The target was a response regulatory domain-containing protein from Undibacterium.

Target sequence (residues cited without a prefix): MGNTSTWIAVIDHDAATREALVTLLGTMEWKALSFSSGYLFIDSLRFTQPDCIILDLHMPYMSGFTIMSKLGQLAKKIPVIVLTRHELTEDFKQACLSSAVAILQKPIDEQALNTAIKKALNKKLASFSASRLAI

Starting antibody Fv (heavy chain H: and light chain L:, each numbered sequentially): VH: EVKLVESGGGLVKLGGSLKLSCAASGFTSRGDWDSWVRQTPEKRLELVAAIFSFTGKTYYPDTVKGLFTISRDNAKNTLYLQMSRLKSEDTALYYCTRLQYGTPDTPLTEYWGQGTSVTVSS VL: DIVLTQSTSSLSASLGDRVTITCRASQDIKGFLSWYQQRPDGTVKLLIYYTDQLASGVPSRFSGSGSGTDYSLTITNLEQEDIATYFCQQGFNRPSFTFGGGTKLEIK

A model of the two together, with the target as the first chain:
Amino acid sequence: MGNTSTWIAVIDHDAATREALVTLLGTMEWKALSFSSGYLFIDSLRFTQPDCIILDLHMPYMSGFTIMSKLGQLAKKIPVIVLTRHELTEDFKQACLSSAVAILQKPIDEQALNTAIKKALNKKLASFSASRLAI
Amino acid sequence: EVKLVESGGGLVKLGGSLKLSCAASGFTSRGDWDSWVRQTPEKRLELVAAIFSFTGKTYYPDTVKGLFTISRDNAKNTLYLQMSRLKSEDTALYYCTRLQYGTPDTPLTEYWGQGTSVTVSS
Amino acid sequence: DIVLTQSTSSLSASLGDRVTITCRASQDIKGFLSWYQQRPDGTVKLLIYYTDQLASGVPSRFSGSGSGTDYSLTITNLEQEDIATYFCQQGFNRPSFTFGGGTKLEIK
């Protein structure tokens, strides 16, 4: 799906991680724009929204959990892929999967990331179709 | 030193057309959101066009949709506003603005020019 | 369109004072409320975004607050350079981002 308007938001406080992810996404032919804080990302939603979000959970000031909660409060149906360094306990997975389409453990496997993005973009299309049918 | 400079304003007859320009200089990166905001003689501020630089997607309020067109020349680092079928209520001081979200770990910055005056006469 | 009302169009205060400027939205704007300063020479500056976040270069004596439909800008330790007109702006309902009518602050 080579839509020139499709773009991915990367939200991570660590500059090296942001740069590495944007570069990796570029080699996979995905357009990506990064944000260093949750506040900057949330404010940007007043103009436009990404087709998919790649989100680090553990950030200062506004955590990834807070960002997902705010997206729900804003009724934004943007698929979220969570990145984490933490072990995936059942409680942690349940907390994330109610709001995210995938959880990836760092260090990130390139193929797993690409699969998660394709799943996220496909889920966005399915959710849009279901919404029209349910009236 | 960063700055935005608007030009192309002036006196124009009712129903006429005008193209405004905004030259950006001194910037090390492109803006994420560039826009045109006008201030009417009654001192009210109104957004009239915006463009998301990354995708080129544009936004217009209903009052000017189909009448104004925002565009950007990245090579010249210049923002444009094409206005057509001008009405008396389009008389205003037109500012260009640049908002940057995608910069490194700095607080949000929004730059404004000094404005260019448009007067629509009957 | 979402209407923003700044009920006070003009405000007079003394140097060193604390002043509060209010802005009411016609509907819940989910915290997408910014504050702008326009000085007498026409220079415009973003002060606050997303309710209470300071923009670059803005002194900490400026602060924002609010939720839902009711928002305010507070300036403490008022200085001569704060003579300006202050506008609120909502960014919730694209593409009809709207501004309040402004509150002119004068130092007596």
């Amino acid at each position: 799906m080579g839509n020139t308007s499709t773009w991915i938001a990367v939200i991570d406080h660590d500059a090296a991680t942001r740069e590495a992810l944007v570069t990796l996404l570029g080699t996979m032919e995905w357009k990506a724009l990064s944000f260093s804080s949750g506040y900057l990302f949330i404010d940007s939603l007043r103009f436009t929204q990404p087709d998919c979000i790649i989100l680090d959970l553990h950030m200062p000031y506004m955590s990834g959990f807070t960002i997902m909660s705010k997206l729900g409060q804003l009724a934004k149906k943007i698929p979220v892929i969570v990145l984490t360094r933490h072990e995936l306990t059942e409680d942690f997975k349940q907390a994330c999967l109610s709001s995210a389409v995938a959880i990836l453990q760092k260090p990130i496997d390139e193929q797993a990331l690409n699969t998660a993005i394709k799943k996220a973009l496909n889920k966005k299309l399915a959710s849009f179709s279901a919404s029209r049918l349910a009236i | 030193e960063v700055k935005l400079v608007e030009s192309g304003g002036g006196l124009v007859k009712l129903g006429g057309s005008l193209k405004l320009s905004c030259a950006a200089s001194g910037f090390t990166s492109r803006g994420d959101w560039d826009s045109w905001v006008r201030q009417t003689p009654e001192k009210r501020l109104e957004l009239v066009a915006a463009i998301f630089s990354f995708t080129g997607k544009t936004y217009y309020p209903d009052t000017v949709k189909g009448l104004f067109t925002i565009s950007r020349d990245n090579a010249k680092n210049t923002l444009y506003l094409q206005m057509s079928r001008l009405k008396s209520e389009d008389t205003a001081l037109y500012y260009c603005t640049r908002l940057q979200y995608g910069t490194p770990d700095t607080p949000l910055t929004e730059y404004w020019g000094q404005g260019t005056s448009v007067t629509v006469s009957s | 369109d979402i209407v923003l009302t700044q009920s006070t169009s003009s405000l007079s205060a003394s140097l060193g004072d604390r002043v509060t400027i209010t802005c009411r939205a016609s509907q819940d704007i989910k915290g997408f409320l910014s504050w702008y300063q326009q000085r007498p020479d026409g220079t415009v500056k973003l002060l606050i975004y997303y309710t209470d976040q300071l923009a670059s270069g803005v002194p900490s004596r400026f602060s924002g607050s609010g939720s839902g439909t009711d928002y305010s800008l507070t300036i403490t330790n008022l200085e001569q350079e704060d003579i300006a007109t202050y506008f609120c702006q909502q960014g919730f309902n694209r593409p009809s981002f709207t501004f309040g009518g402004g509150t002119k602050l004068e130092i007596k």

All structures and binding effects described here were computed rather than measured.

The first step changed W to V at position H:33 in CDR-H1 and T to S at position H:106 in CDR-H3. The tryptophan had rested against F47 and T48, while the threonine grazed L40. Together, the edits greatly strengthened the predicted interaction, and this variant became the parent sequence. H:V33 retained F47, H:S106 lay lightly against S36 and L40, and H:F54 gained L33, although H:Y59 and H:Y101 each lost a hydrogen bond. Less bulk beside F47 may have improved the fit, but neither edit was tested alone.

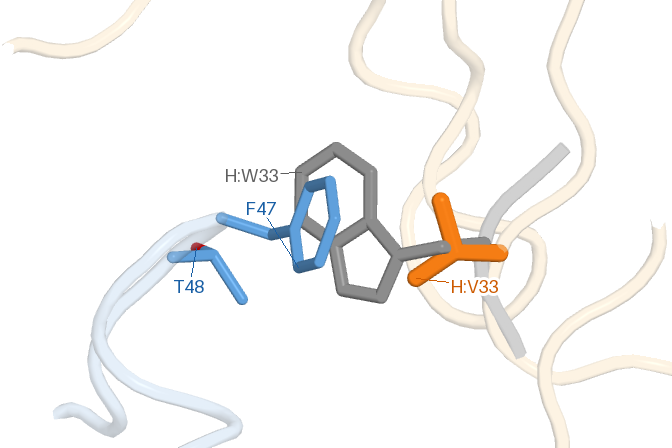
W to V at position H:33 beside F47 and T48, with the old side chain gray, the new one orange and target residues blue. Dashes in these pictures mark polar contacts in a single prediction; the text follows the consensus of the predictions, so the two can differ.

The second step combined Y to I at position H:59, Y to H at position H:101 and P to I at position H:107. H:Y59 had lain against F47 and hydrogen-bonded to its backbone. H:Y101 had contacted F35, L40 and S44 and hydrogen-bonded to D43, whereas the proline had no stable contact. Predicted binding deteriorated sharply, and no reliable complex emerged. Removing two tyrosines that supplied both ring surface and hydrogen bonds was a plausible cause.

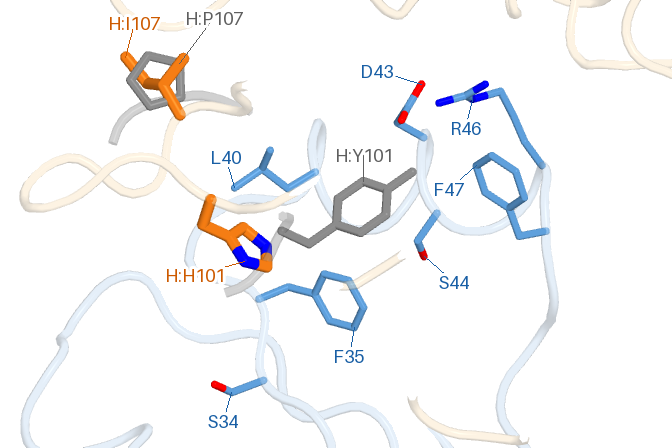
Y to H at position H:101 and P to I at position H:107, overlaid on the earlier pose near F35, L40, D43 and S44.

Next came Y to Q at position H:59 and L to N at position H:99, where the leucine had brushed R46 and F47. Carrying these edits, the antibody was predicted to bind far more weakly than the parent sequence. Its placement was uncertain, but two polar amides were probably poor partners for the F47 ring.

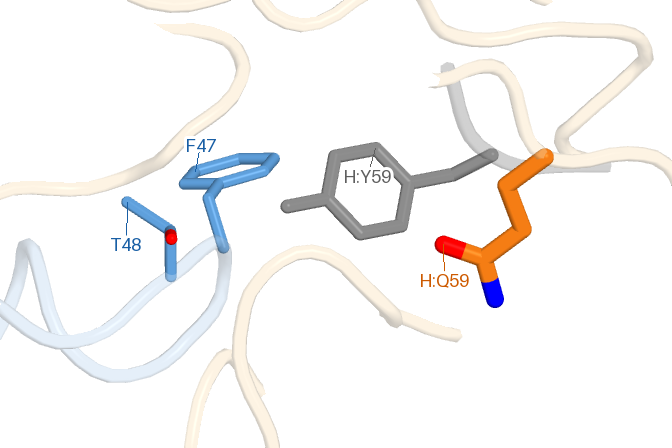
Y to Q at position H:59, overlaid on the earlier pose beside F47 and T48.

The fourth step changed F to Y at position H:52, L to V at position H:99 and Y to F at position L:50. The old residues had met W7 and T48, R46 and F47, and Y39 and I42, respectively. These edits greatly weakened the modelled interaction, leaving no dependable pose. Each was chemically modest, adding a hydroxyl, shortening a side chain or removing a hydroxyl, and their effects could not be separated.

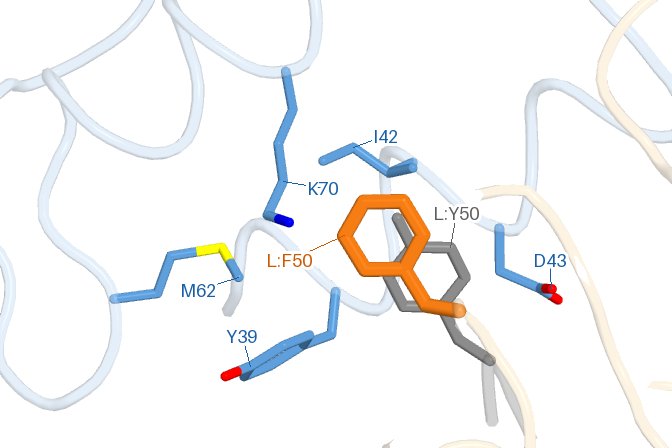
Y to F at position L:50, with Y39, I42, D43 and K70 nearby.

The fifth step was a single edit, V to L at position H:33, whose valine touched F47. Predicted binding fell steeply, and the antibody could not be placed with confidence. Since both residues are hydrophobic, shape was the likely problem: leucine branches farther from the backbone and may have crowded the site.

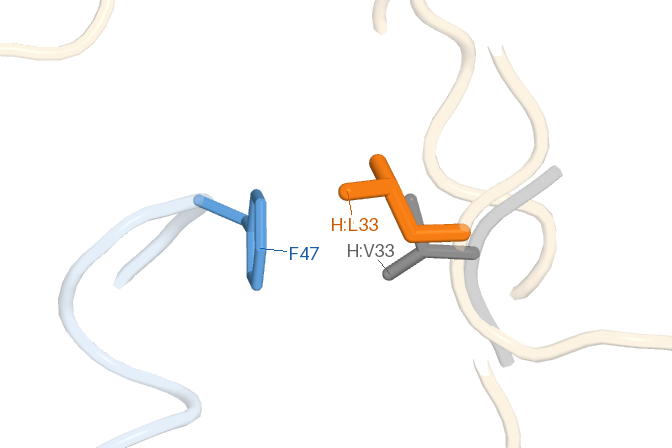
V to L at position H:33 beside F47.

In CDR-L3, F to S at position L:97 replaced a ring that lay against R46 and F47. With serine, the antibody was expected to be a far weaker binder than the parent sequence. No convincing pose was found, suggesting that a small polar residue could not replace the broad surface offered to the arginine and phenylalanine.

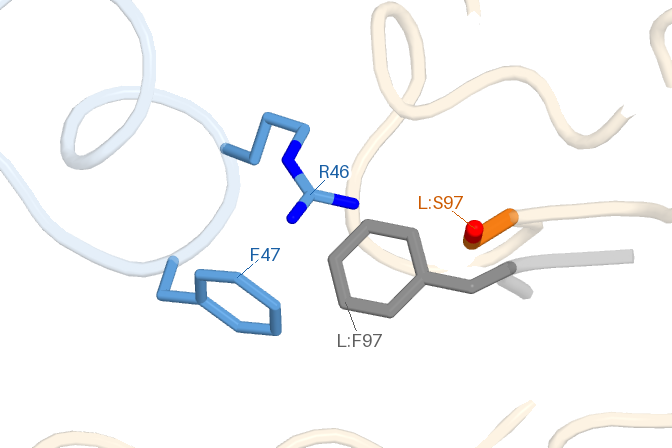
F to S at position L:97 beside R46 and F47.

The seventh step, F to L at position H:54 in CDR-H2, replaced a residue that contacted W7, K31, A32 and L33 and made a backbone hydrogen bond to K31. The edit strengthened the predicted interaction and was carried forward. Leucine kept W7, K31 and A32 but gave up the hydrogen bond and L33, which H:D32 now touched. A smaller hydrophobic group may have sat more comfortably against these strands, though the contacts alone did not explain the gain.

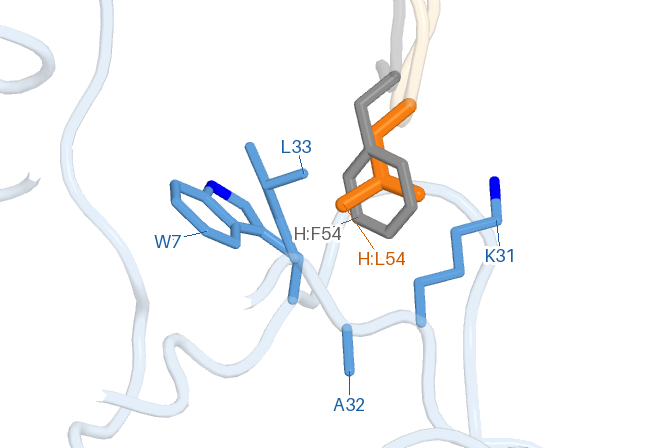
F to L at position H:54 among W7, K31, A32 and L33.

The eighth step paired D to L at position H:32, which touched L33, with Y to W at position H:59, which held F47. Computed binding deteriorated. Both new residues kept their partners, but the hydrogen bond to the F47 backbone disappeared. H:Y101 also lost D43 and S44, bonding instead to the S34 backbone. The added hydrophobic surface apparently did not repay these losses.

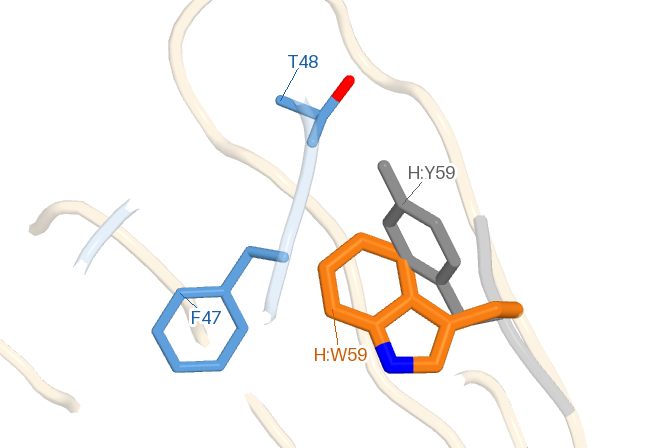
Y to W at position H:59 beside F47 and T48.

The ninth step changed L to Y at position H:99, where leucine now rested on F47. Carrying tyrosine, the antibody was predicted to bind more weakly than the parent sequence. The new residue touched R46 and F47, and both it and L:Q89 hydrogen-bonded to R46, while H:Y101 exchanged L40 for F47. The larger ring may have displaced its neighbours at a cost that outweighed the new bonds.

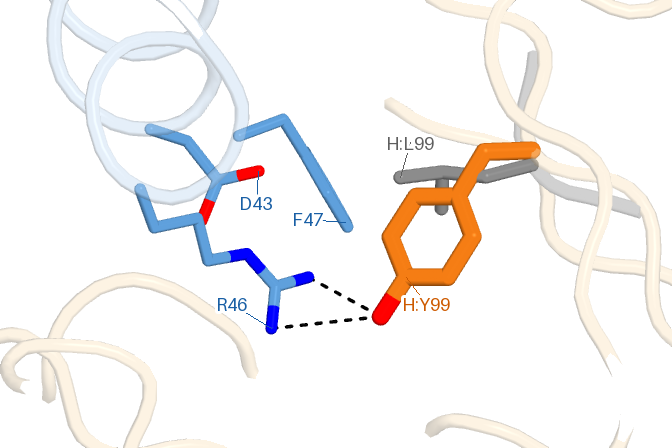
L to Y at position H:99 near D43, R46 and F47.

The tenth step combined T to R at position H:55, K to Y at position L:30 and Y to K at position L:49. The threonine had touched S5 and W7, the lysine L74, and the framework tyrosine Y39, L40 and D43. The predicted interaction was greatly weakened, with no trustworthy pose. Long charged side chains may have suited the surfaces around W7 and Y39 poorly, but no single edit could be blamed.

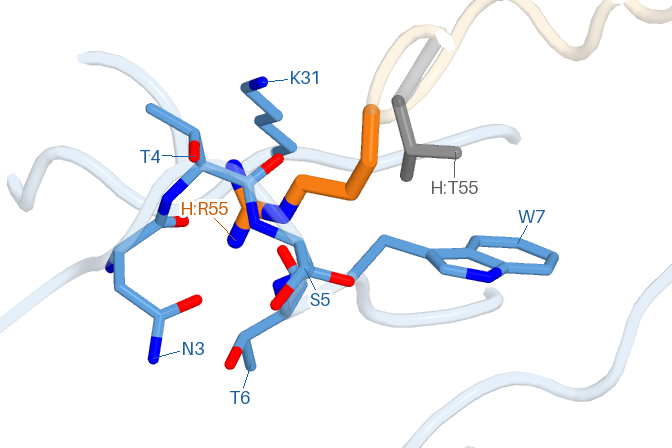
T to R at position H:55, overlaid on the earlier pose near S5, W7 and K31.

The next step changed T to V at position H:55, again beside S5 and W7, and Q to M at position L:53, beside Y39. Predicted binding held steady, and the parent sequence was retained. Both replacements kept their partners, although L:Y49 lost Y39. The original polar groups thus seemed dispensable when size was roughly preserved.

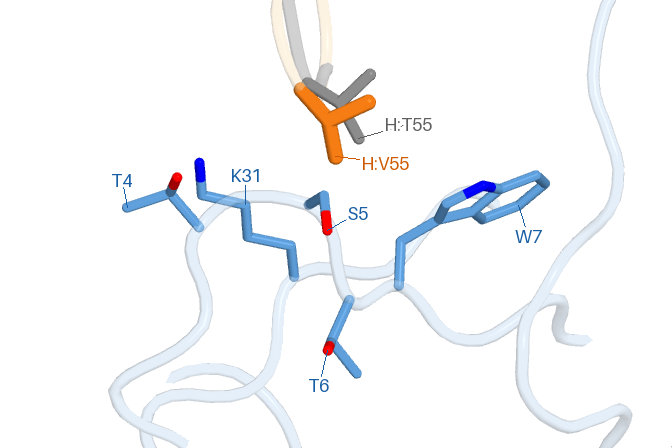
T to V at position H:55 near S5 and W7.

The twelfth step introduced V to I at position H:33, L to I at position H:99 and P to S at position H:107. The valine and leucine had both touched F47, and the proline had no lasting contact. This variant was predicted to be a stronger binder and became the parent sequence. Both isoleucines met F47, as H:A50 now did, and H:S107 grazed L40. H:Y101 gained L33, and the H:D105 backbone hydrogen-bonded to S36. Isoleucine, which branches near the backbone like valine, may have fitted more snugly around F47, or serine may have relaxed CDR-H3.

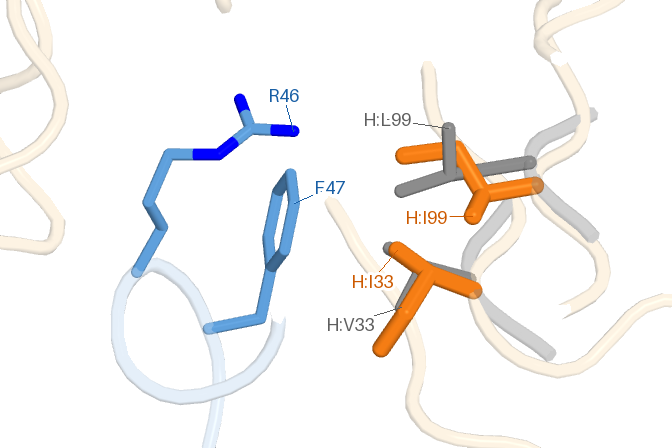
L to I at position H:99 and V to I at position H:33 beside R46 and F47.

The thirteenth step was Y to W at position L:49, which faced Y39, L40 and D43. It left the predicted interaction essentially unchanged and was not kept. Tryptophan preserved those contacts, while L:F32 and L:R94 lost L45. This site appeared to accept either aromatic ring.

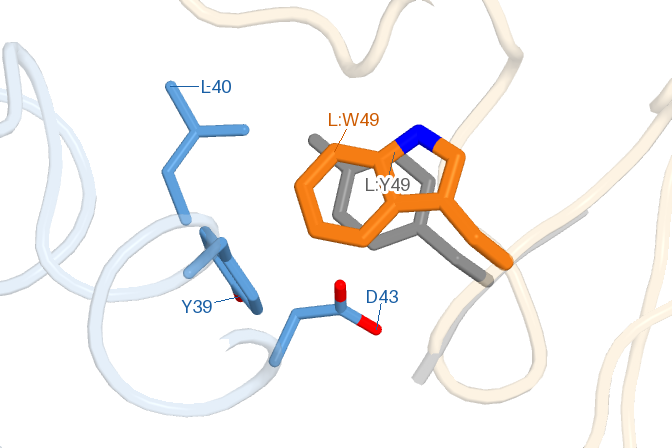
Y to W at position L:49 against Y39, L40 and D43.

Then came S to I at position H:106, where serine skimmed S36, S37 and L40. Computed binding stayed about level, so serine remained. Isoleucine reached Y61 and made a backbone hydrogen bond to S37, but H:Y59 lost its packing against F47. Gain and loss may have cancelled.

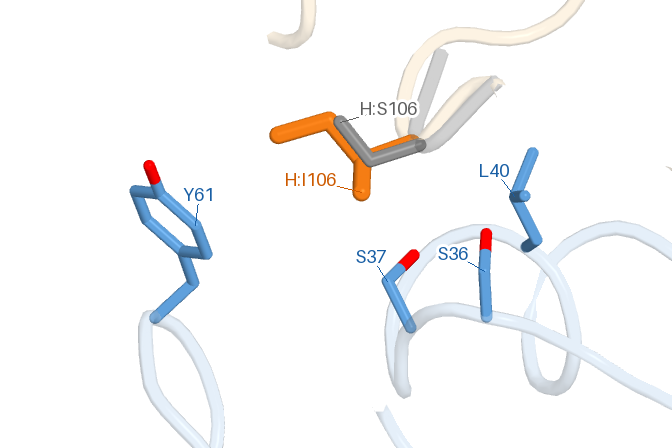
S to I at position H:106 near S36, S37, L40 and Y61.

The fifteenth step changed T to Y at position H:103, which only brushed R18 and S36. With tyrosine, the antibody was expected to bind much like the parent sequence, which was retained. The ring found no consistent partner, probably because this position lay at the edge of the interface.

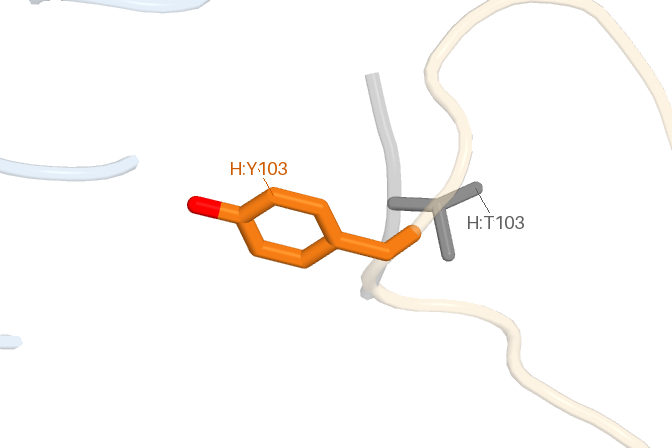
T to Y at position H:103, with no target residue close enough to draw.

The sixteenth step combined L to F at position H:54, S to D at position H:106 and R to L at position L:94. The leucine had contacted W7, K31 and A32, and the serine had skimmed S36, S37 and L40. The arginine had lain against R46 and F47 and hydrogen-bonded to the L45 backbone, despite the nearby positive charge of K76. These edits weakened the predicted interaction and were discarded. H:F54 regained L33 and its bond to K31, H:D106 remained peripheral, and L:L94 kept only F47. H:A50 and H:Y59 lost packing on F47, and H:D32 lost L33. Reversing the seventh step and losing the arginine contacts could both have contributed.

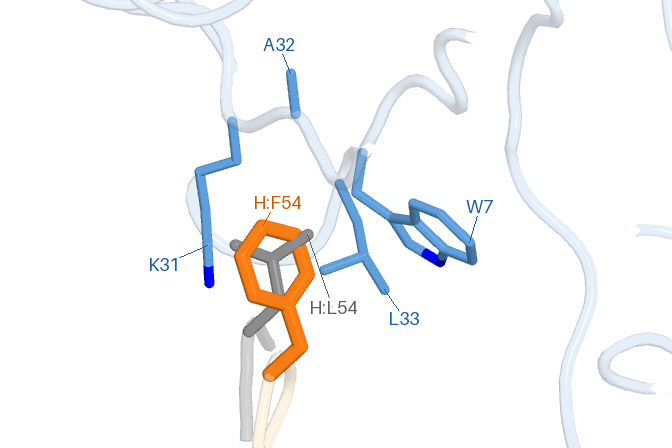
L to F at position H:54 among W7, K31, A32 and L33.

The best design came from the twelfth step and was predicted to bind far better than the start, with a confidently modelled interface. Its altered residues were H:I33, H:L54, H:I99, H:S106 and H:S107.

Its sequence: VH: EVKLVESGGGLVKLGGSLKLSCAASGFTSRGDIDSWVRQTPEKRLELVAAIFSLTGKTYYPDTVKGLFTISRDNAKNTLYLQMSRLKSEDTALYYCTRIQYGTPDSSLTEYWGQGTSVTVSS VL: DIVLTQSTSSLSASLGDRVTITCRASQDIKGFLSWYQQRPDGTVKLLIYYTDQLASGVPSRFSGSGSGTDYSLTITNLEQEDIATYFCQQGFNRPSFTFGGGTKLEIK

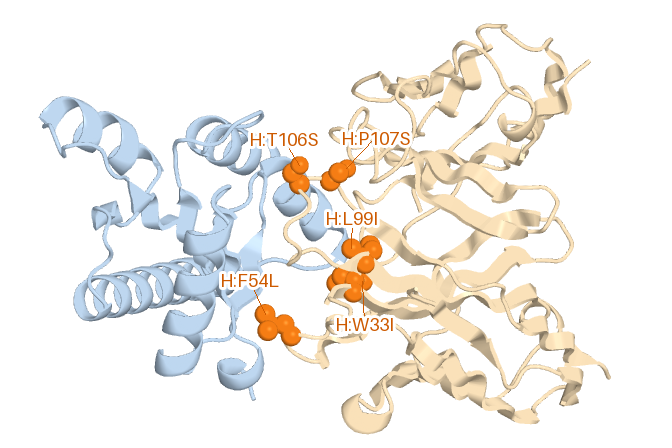
The final complex, with the target pale blue, the binder pale orange and side chains differing from the start as orange spheres.

Overall, the predictions favored a closely fitted hydrophobic enclosure for F47: isoleucine or valine at H:33, isoleucine or leucine at H:99, phenylalanine at L:97, and a tyrosine at H:59 able to hydrogen-bond to the target backbone. At the W7 patch, they favored leucine over phenylalanine at H:54, alongside H:F52 and a compact residue at H:55. Aromatic residues covered the helix from Y39 to R46, namely H:Y101 with its hydrogen bond to D43, L:F32, L:Y50, and tyrosine or tryptophan at L:49. L:R94 added a bond to the L45 backbone, although most of these residues were never varied alone. The clearest choices to avoid were leucine at H:33, tyrosine at H:99 and serine at L:97. Larger side chains at H:103 and H:106 brought no predicted benefit, and fit around F47 appeared to matter more than additional contacts.